User: The target is a bacterial ester cyclase.

Target sequence: MDNKMIVQRLVDEVINGRQLDVLDELCTPALAPKLRLAFMQFLEAFGDWRQTVVELVAEADTVVARFRCEGTQTGDWLGLPATGRRMRIDEVYFFRIENGRIVRLWGLEDTWTRRRQLAGEDARLGELGSLS

Starting minibinder: GFFRVTFPLGEHQMVLFIYMDDKDDDDEETKKIKKDAEEAADAAAKAAGEEAAKKILIDFLAKLEGGMSEKVVEIVKEFLSN

Backbone model:
Amino acid sequence: MDNKMIVQRLVDEVINGRQLDVLDELCTPALAPKLRLAFMQFLEAFGDWRQTVVELVAEADTVVARFRCEGTQTGDWLGLPATGRRMRIDEVYFFRIENGRIVRLWGLEDTWTRRRQLAGEDARLGELGSLS
Amino acid sequence: GFFRVTFPLGEHQMVLFIYMDDKDDDDEETKKIKKDAEEAADAAAKAAGEEAAKKILIDFLAKLEGGMSEKVVEIVKEFLSN
């Protein structure tokens, strides 16, 4: 399976398909449980969470992806009570893949813009800097 | 393990999340990554403007990856410009 397909399966099957056990196929044993916990948090808070791959580039052992993440906040999340508001925001993630498995990832999230969409205009208050 | 560092970029708060395969906290590479990330974030917070702060973040990402192609740099730059 090429490295781009590993990331595409992460989005399609794990995140959008809610098949969290697929992480055991896509990630190393050490990484999989960490991602499972992280994904459960936002998938529970955003019941309709959907993620789209906007850009996907594979170079050597790294895949770089720009994702578009959408959802309605129907549950509490990181101290922000459920607002019922919709978010739509991009993220950029880097995946290191070795022997057909993700061994690490890191990415950039614009947490203030996301909070502003979810909590409204007052999202710029200092409280939001501590929640993400 | 799981690690995060915050880069204040003007009207944005850009958080870098890092997930690594099982690492001993005493591992010298892990300590260096954490130290370098915190130094980069501090430098970005003290930068003389949003564009200077973005450059600091991009330079750190390139260091973390051991280099980045122009194509990858453009993806990051476009993302940071939105």

All structures and outcomes here are computed, and none rests on a binding measurement.

The first step is M20F+E65N. The binder's strand residue Met20 lies against the target's Arg104 and hydrogen-bonds to Lys34 through its backbone. Glu65, on its second helix, hydrogen-bonds to the target's Thr62 and Trp106, rests on Phe94 and Trp106, and forms a salt bridge with Arg96. Does the variant hold on as well as before?

Reply: Yes, it is predicted to hold on even better, and it becomes the template, the design that further changes build on. Phe20 keeps the backbone bond but leaves Arg104. Asn65 stays against Phe94 and Trp106 without the old polar bonds. A neutral residue may suit that aromatic surface, but the contacts do not explain the gain, and neither change can be credited alone.

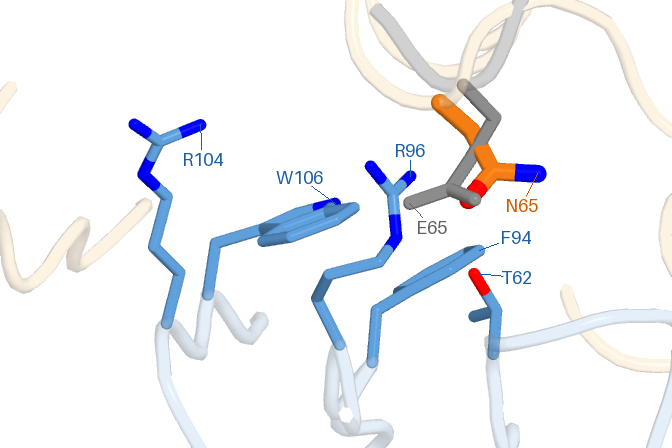
E65N is shown with the old side chain in gray, the new one in orange, and target residues including Phe94, Arg96 and Trp106 in blue. In every panel, a dashed line is a polar contact in that particular model; only those that persist from model to model count as bonds in the text.

User: The binder's loop residue His12 touches and hydrogen-bonds to the target's Asp110. Does H12Y make the binder stick better?

Reply: No, predicted binding stays roughly where it was, and the template stands. Tyr12 gives up Asp110 and only grazes the target's Trp112, which suggests the histidine's bond is dispensable.

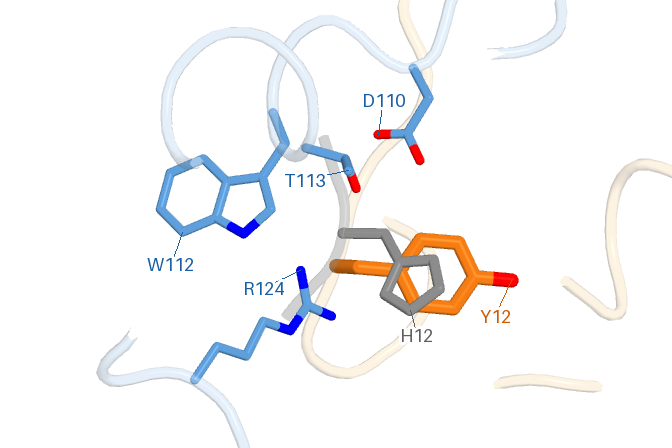
H12Y is shown with the target's Asp110, Trp112 and Thr113.

User: Can F17K+I75Q be regarded as beneficial? The binder's Phe17 pairs its backbone with the target's Gly107 and rests on Glu109, while Ile75, on the third helix, contacts the target's Glu55 and Val57.

Reply: No, the pair is predicted to be highly detrimental and is dropped. The binder has no reliable placement, so new contacts cannot be read. Making two hydrophobic positions polar may weaken both strand and helix packing, though either change could be responsible.

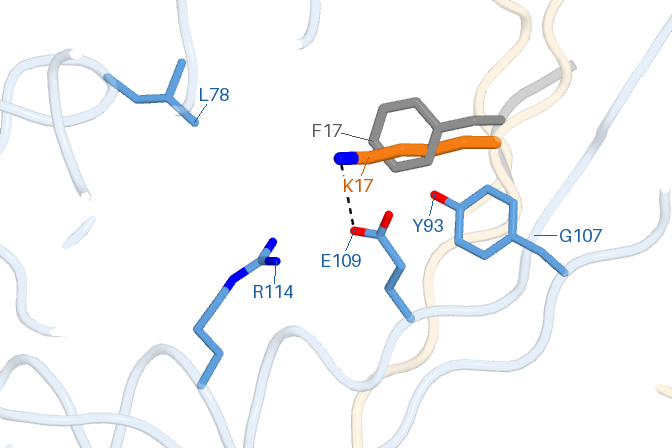
F17K is shown with the target's Tyr93, Gly107 and Glu109.

User: In the binder, Asp21 only brushes the target's Ala30 and Lys34, and Lys71 lies against the target's Val57. Does D21Y+K71F hold on as well as the template?

Reply: No, it is expected to hold on far less well, and is set aside. The complex has no trustworthy arrangement. Aromatic rings may fit poorly in place of these charged side chains, but this step cannot separate their effects.

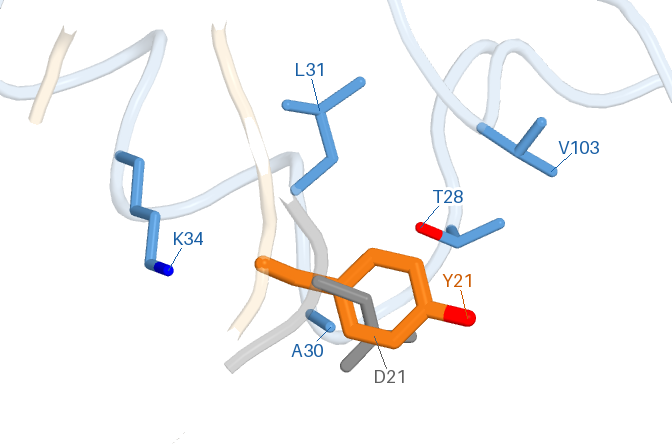
D21Y is shown with the target's Thr28, Ala30, Lys34 and Val103.

User: Asp24, in a binder loop, has no lasting contact with the target. Does D24E improve binding?

Reply: No, computed binding is about the same, so Asp24 stays. Glu24 makes no consistent contact either, and keeping the same charge away from the interface presumably alters little.

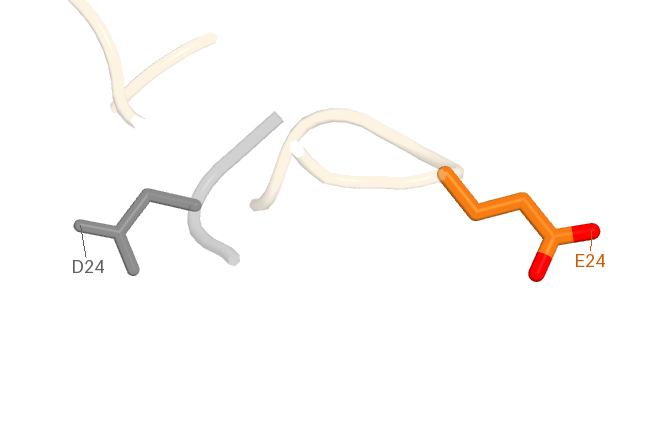
D24E is shown with the old binder overlaid on the new pose and no target residue near enough to draw.

User: Leu57, on the binder's second helix, sits against the target's Leu108. Is L57W beneficial?

Reply: No, it is predicted to be very detrimental, and Leu57 stays. Trp57 has no stable contact with the target. The large indole probably cannot fit where the two leucines meet, so extra hydrophobic bulk yields less packing.

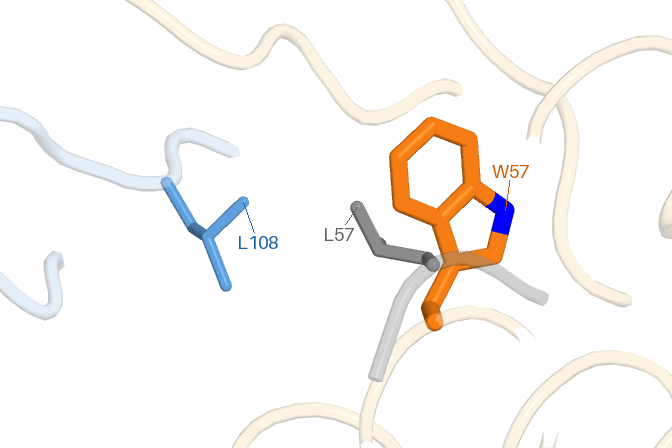
L57W is shown with the target's Leu108.

User: K71M replaces the binder lysine that rests on the target's Val57. Does the variant keep its grip?

Reply: Not fully: the predicted grip is weaker, and the change is dropped. Met71 still touches Val57, though the binder's Ile75 no longer does. The target's acidic Glu55 and Glu59 flank this spot, so lysine's charge may help even without a salt bridge.

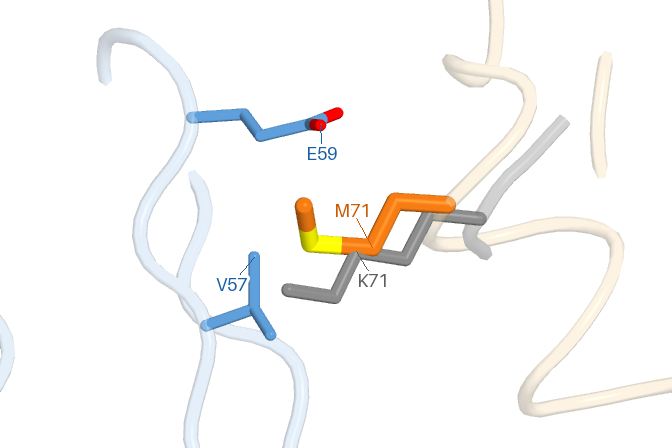
K71M is shown with the target's Val57 and Glu59.

User: Leu61, on the binder's second helix, makes only light contact with the target's Trp106 and Leu108. Does L61D make the binder stick better?

Reply: No, predicted binding is much worse, and the template stands. No dependable pose emerges. Burying a carboxylate beside these hydrophobic residues is probably costly, and aspartate may also destabilize the helix.

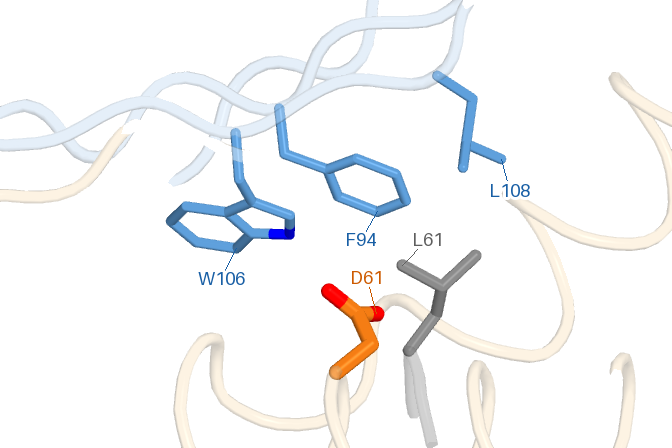
L61D is shown overlaid on the template's pose, with the target's Phe94, Trp106 and Leu108.

User: Phe79, on the binder's third helix, covers the target's Asp90, Glu91, Val92, Leu108 and Glu109. Does F79K benefit engagement?

Reply: No, it is modelled as strongly detrimental and is not kept. Lys79 hydrogen-bonds to the backbone of Asp90 and still touches Asp90, Glu91 and Val92, but loses Leu108 and Glu109. Despite the acidic neighbors, no salt bridge forms, and the site around Val92 seems to prefer a nonpolar partner.

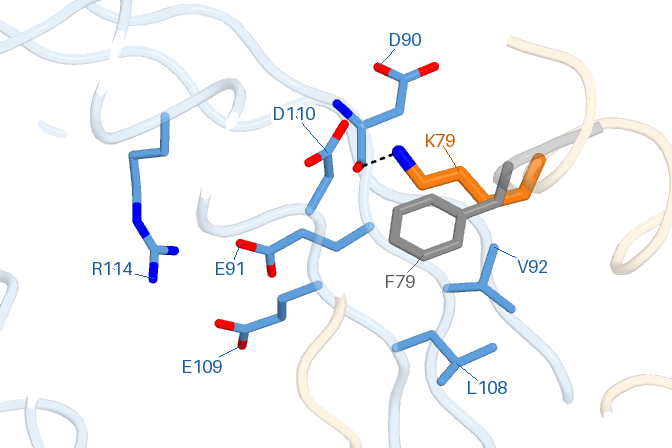
F79K is shown with the target's Asp90, Glu91, Val92 and Leu108.

User: F79V replaces the same phenylalanine, with the same contacts. Does that variant hold on as well as before?

Reply: Yes, and better still in the prediction, so it becomes the template. Val79 keeps the target's Asp90, Glu91 and Val92 and adds Arg66. It too loses Leu108 and Glu109, so that loss alone is unlikely to explain the lysine result. A compact hydrophobic side chain may let the helix settle more comfortably. The binder's Met14 also gains contact with Leu108.

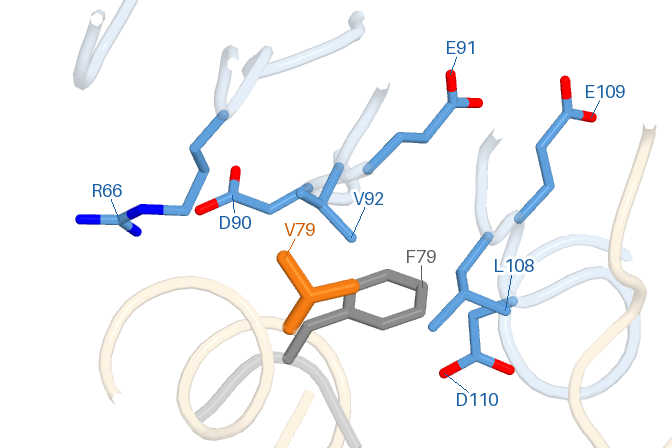
F79V is shown with the target's Arg66, Asp90, Glu91 and Val92.

User: The binder's strand residue Ile18 leans on the target's Trp106, and Ile75 now contacts the target's Glu55, Arg66 and Val92. Does I18V+I75Y improve binding?

Reply: No, binding is predicted to be far worse, and both isoleucines stay. Val18 still meets Trp106. Tyr75 hydrogen-bonds to Glu55 and touches Val57 but leaves Arg66 and Val92, while the binder's Glu78 and Asn82 lose their holds on the target's Arg66 and Asp90. The ring may displace the helix, although a cost from the smaller Val18 cannot be excluded.

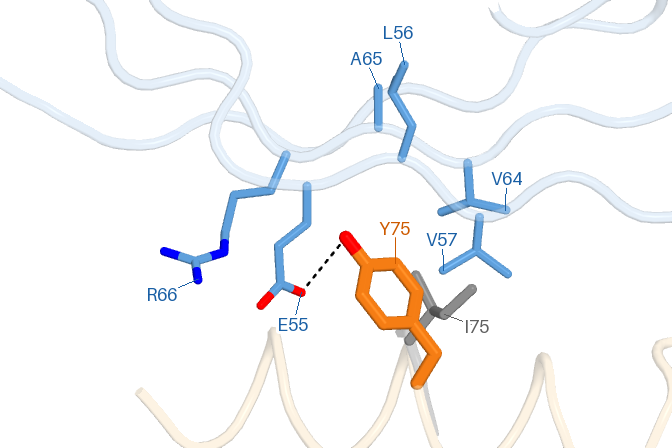
I75Y is shown with the old binder overlaid on the new pose, beside the target's Glu55, Val57 and Arg66.

User: Is I75M beneficial, replacing that same isoleucine against the target's Glu55, Arg66 and Val92?

Reply: No, it is predicted to be inconsequential, so Ile75 remains. Met75 trades Val92 for the target's Val57, Val64 and Ala65 while keeping Glu55 and Arg66. A flexible hydrophobic chain apparently fits here, but touching more residues brings no clear advantage.

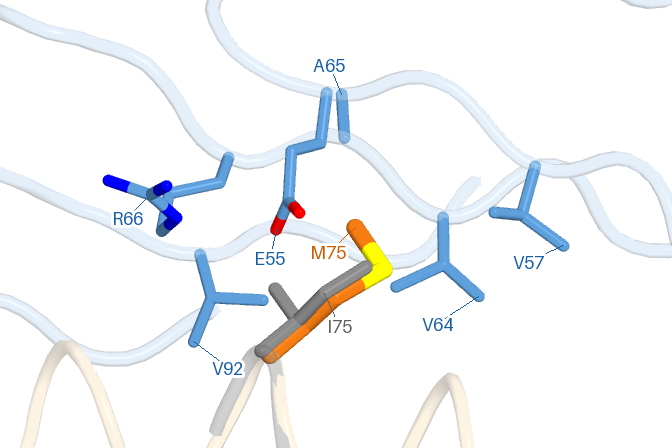
I75M is shown with the target's Glu55, Val57, Val64 and Arg66.

User: Met14, at the start of the binder's pairing strand, lies along the target's Leu108, Glu109 and Asp110. Does M14E hold on as well as the template?

Reply: Yes, it is expected to hold on even better, and it becomes the template. Glu14 forms a salt bridge with the target's Arg115, hydrogen-bonds to Thr111, and both rests on Trp112 and pairs with its backbone. The strand slides by one residue, so the binder's Leu16 replaces Val15 as backbone partner of Glu109. The charge pairing probably helps anchor this new alignment.

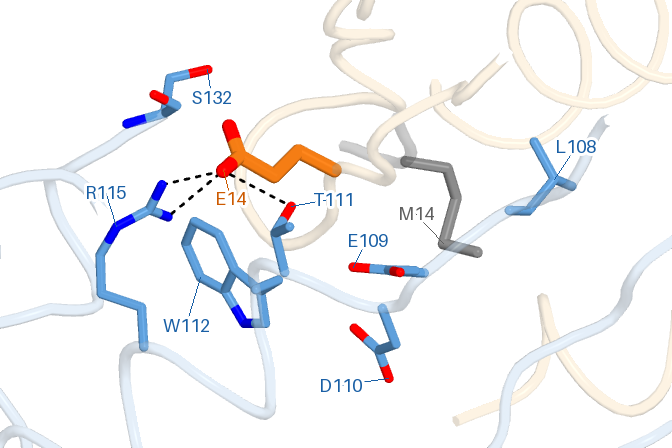
M14E is shown with the target's Thr111, Trp112 and Arg115.

User: The binder's Lys71 still rests on the target's Val57. Does K71F by itself make the binder stick better?

Reply: No, computed binding is far worse, and Lys71 stays. Phe71 keeps Val57, while a distant salt bridge between the binder's Glu29 and the target's Arg104 disappears. As with methionine, the missing charge may matter, and a rigid ring may add strain. This change could also account for the D21Y+K71F result, leaving D21Y unresolved.

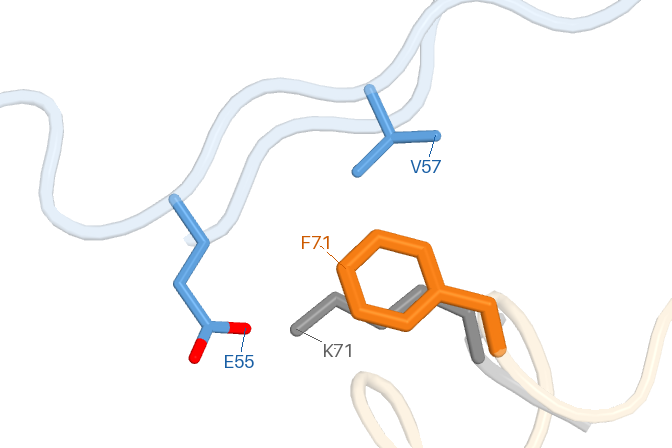
K71F is shown with the target's Glu55 and Val57.

User: The binder's loop residue Gln13 just skims the target's Trp112, while Glu14 engages Thr111, Trp112 and Arg115. Can Q13N+E14L be regarded as beneficial?

Reply: No, the pair is predicted to be severely detrimental and is discarded. Asn13 takes over the backbone pairing with Trp112 and bonds to Thr111 through its backbone. Leu14 touches only the target's Asp110, and the salt bridge is gone. This looks like the strand slipping back without its anchor, though neither change is tested alone.

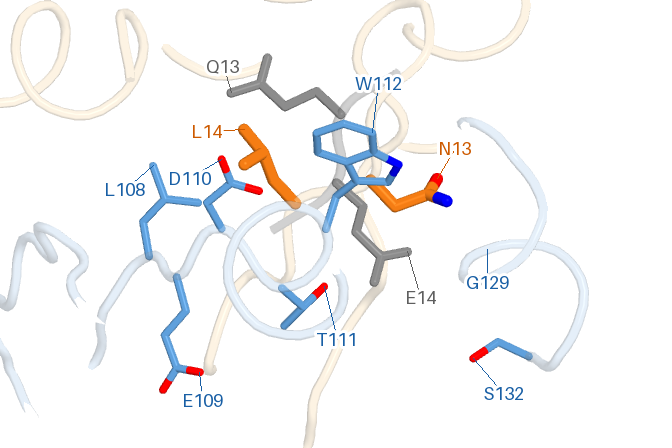
Q13N+E14L is shown with the target's Asp110, Thr111 and Trp112.

User: Val72, on the binder's third helix, nestles against the target's Val64 and Phe94. Does V72I hold on as well as before?

Reply: Yes, just as well by prediction, but no better, so Val72 stays. Ile72 keeps both contacts and also reaches the target's Glu59. There seems to be room for the extra carbon but little to gain from it.

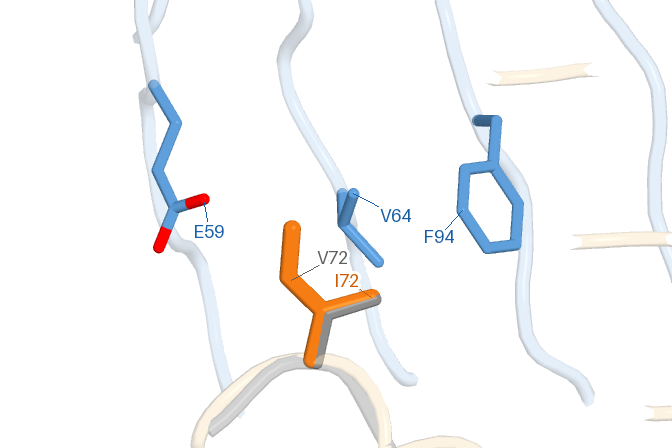
V72I is shown with the target's Glu59, Val64 and Phe94.

User: Which design is best overall, and what does this target want from a binder?

Reply: The best carries M14E+M20F+E65N+F79V. It is predicted to bind far better than the start, with a confidently modelled interface.

Its sequence is: GFFRVTFPLGEHQEVLFIYFDDKDDDDEETKKIKKDAEEAADAAAKAAGEEAAKKILIDFLAKLNGGMSEKVVEIVKEVLSN

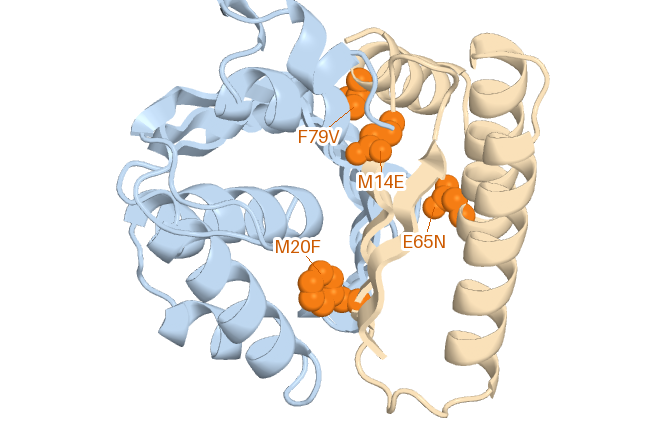
The whole final complex is shown with the target in pale blue, the binder in pale orange, and the side chains that differ from the start as orange spheres.

The predictions favor a binder strand running along the target's exposed strand, with Leu16, Ile18 and Phe20 pairing their backbones with the target's Glu109, Gly107 and Leu105. Glutamate at binder position 14 appears to secure one end at the target's Arg115, while Phe20 now meets the target's Leu35 and Ala38.

Across the target's sheet, they favor modestly sized, mostly nonpolar side chains. The binder's Leu57 and Leu61 meet Leu108, Leu64 and the neutral Asn65 meet Trp106, and valine or isoleucine at 72 meets Val64 and Phe94. Isoleucine or methionine suits position 75, valine suits 79, and lysine is preferred at 71, near the target's acidic residues. Binder positions 12 and 24 tolerate the changes tried.

The predictions disfavor large rings at 57 and 71, and possibly 75, as well as aspartate at 61, lysine at 79, and removing the charge at 71.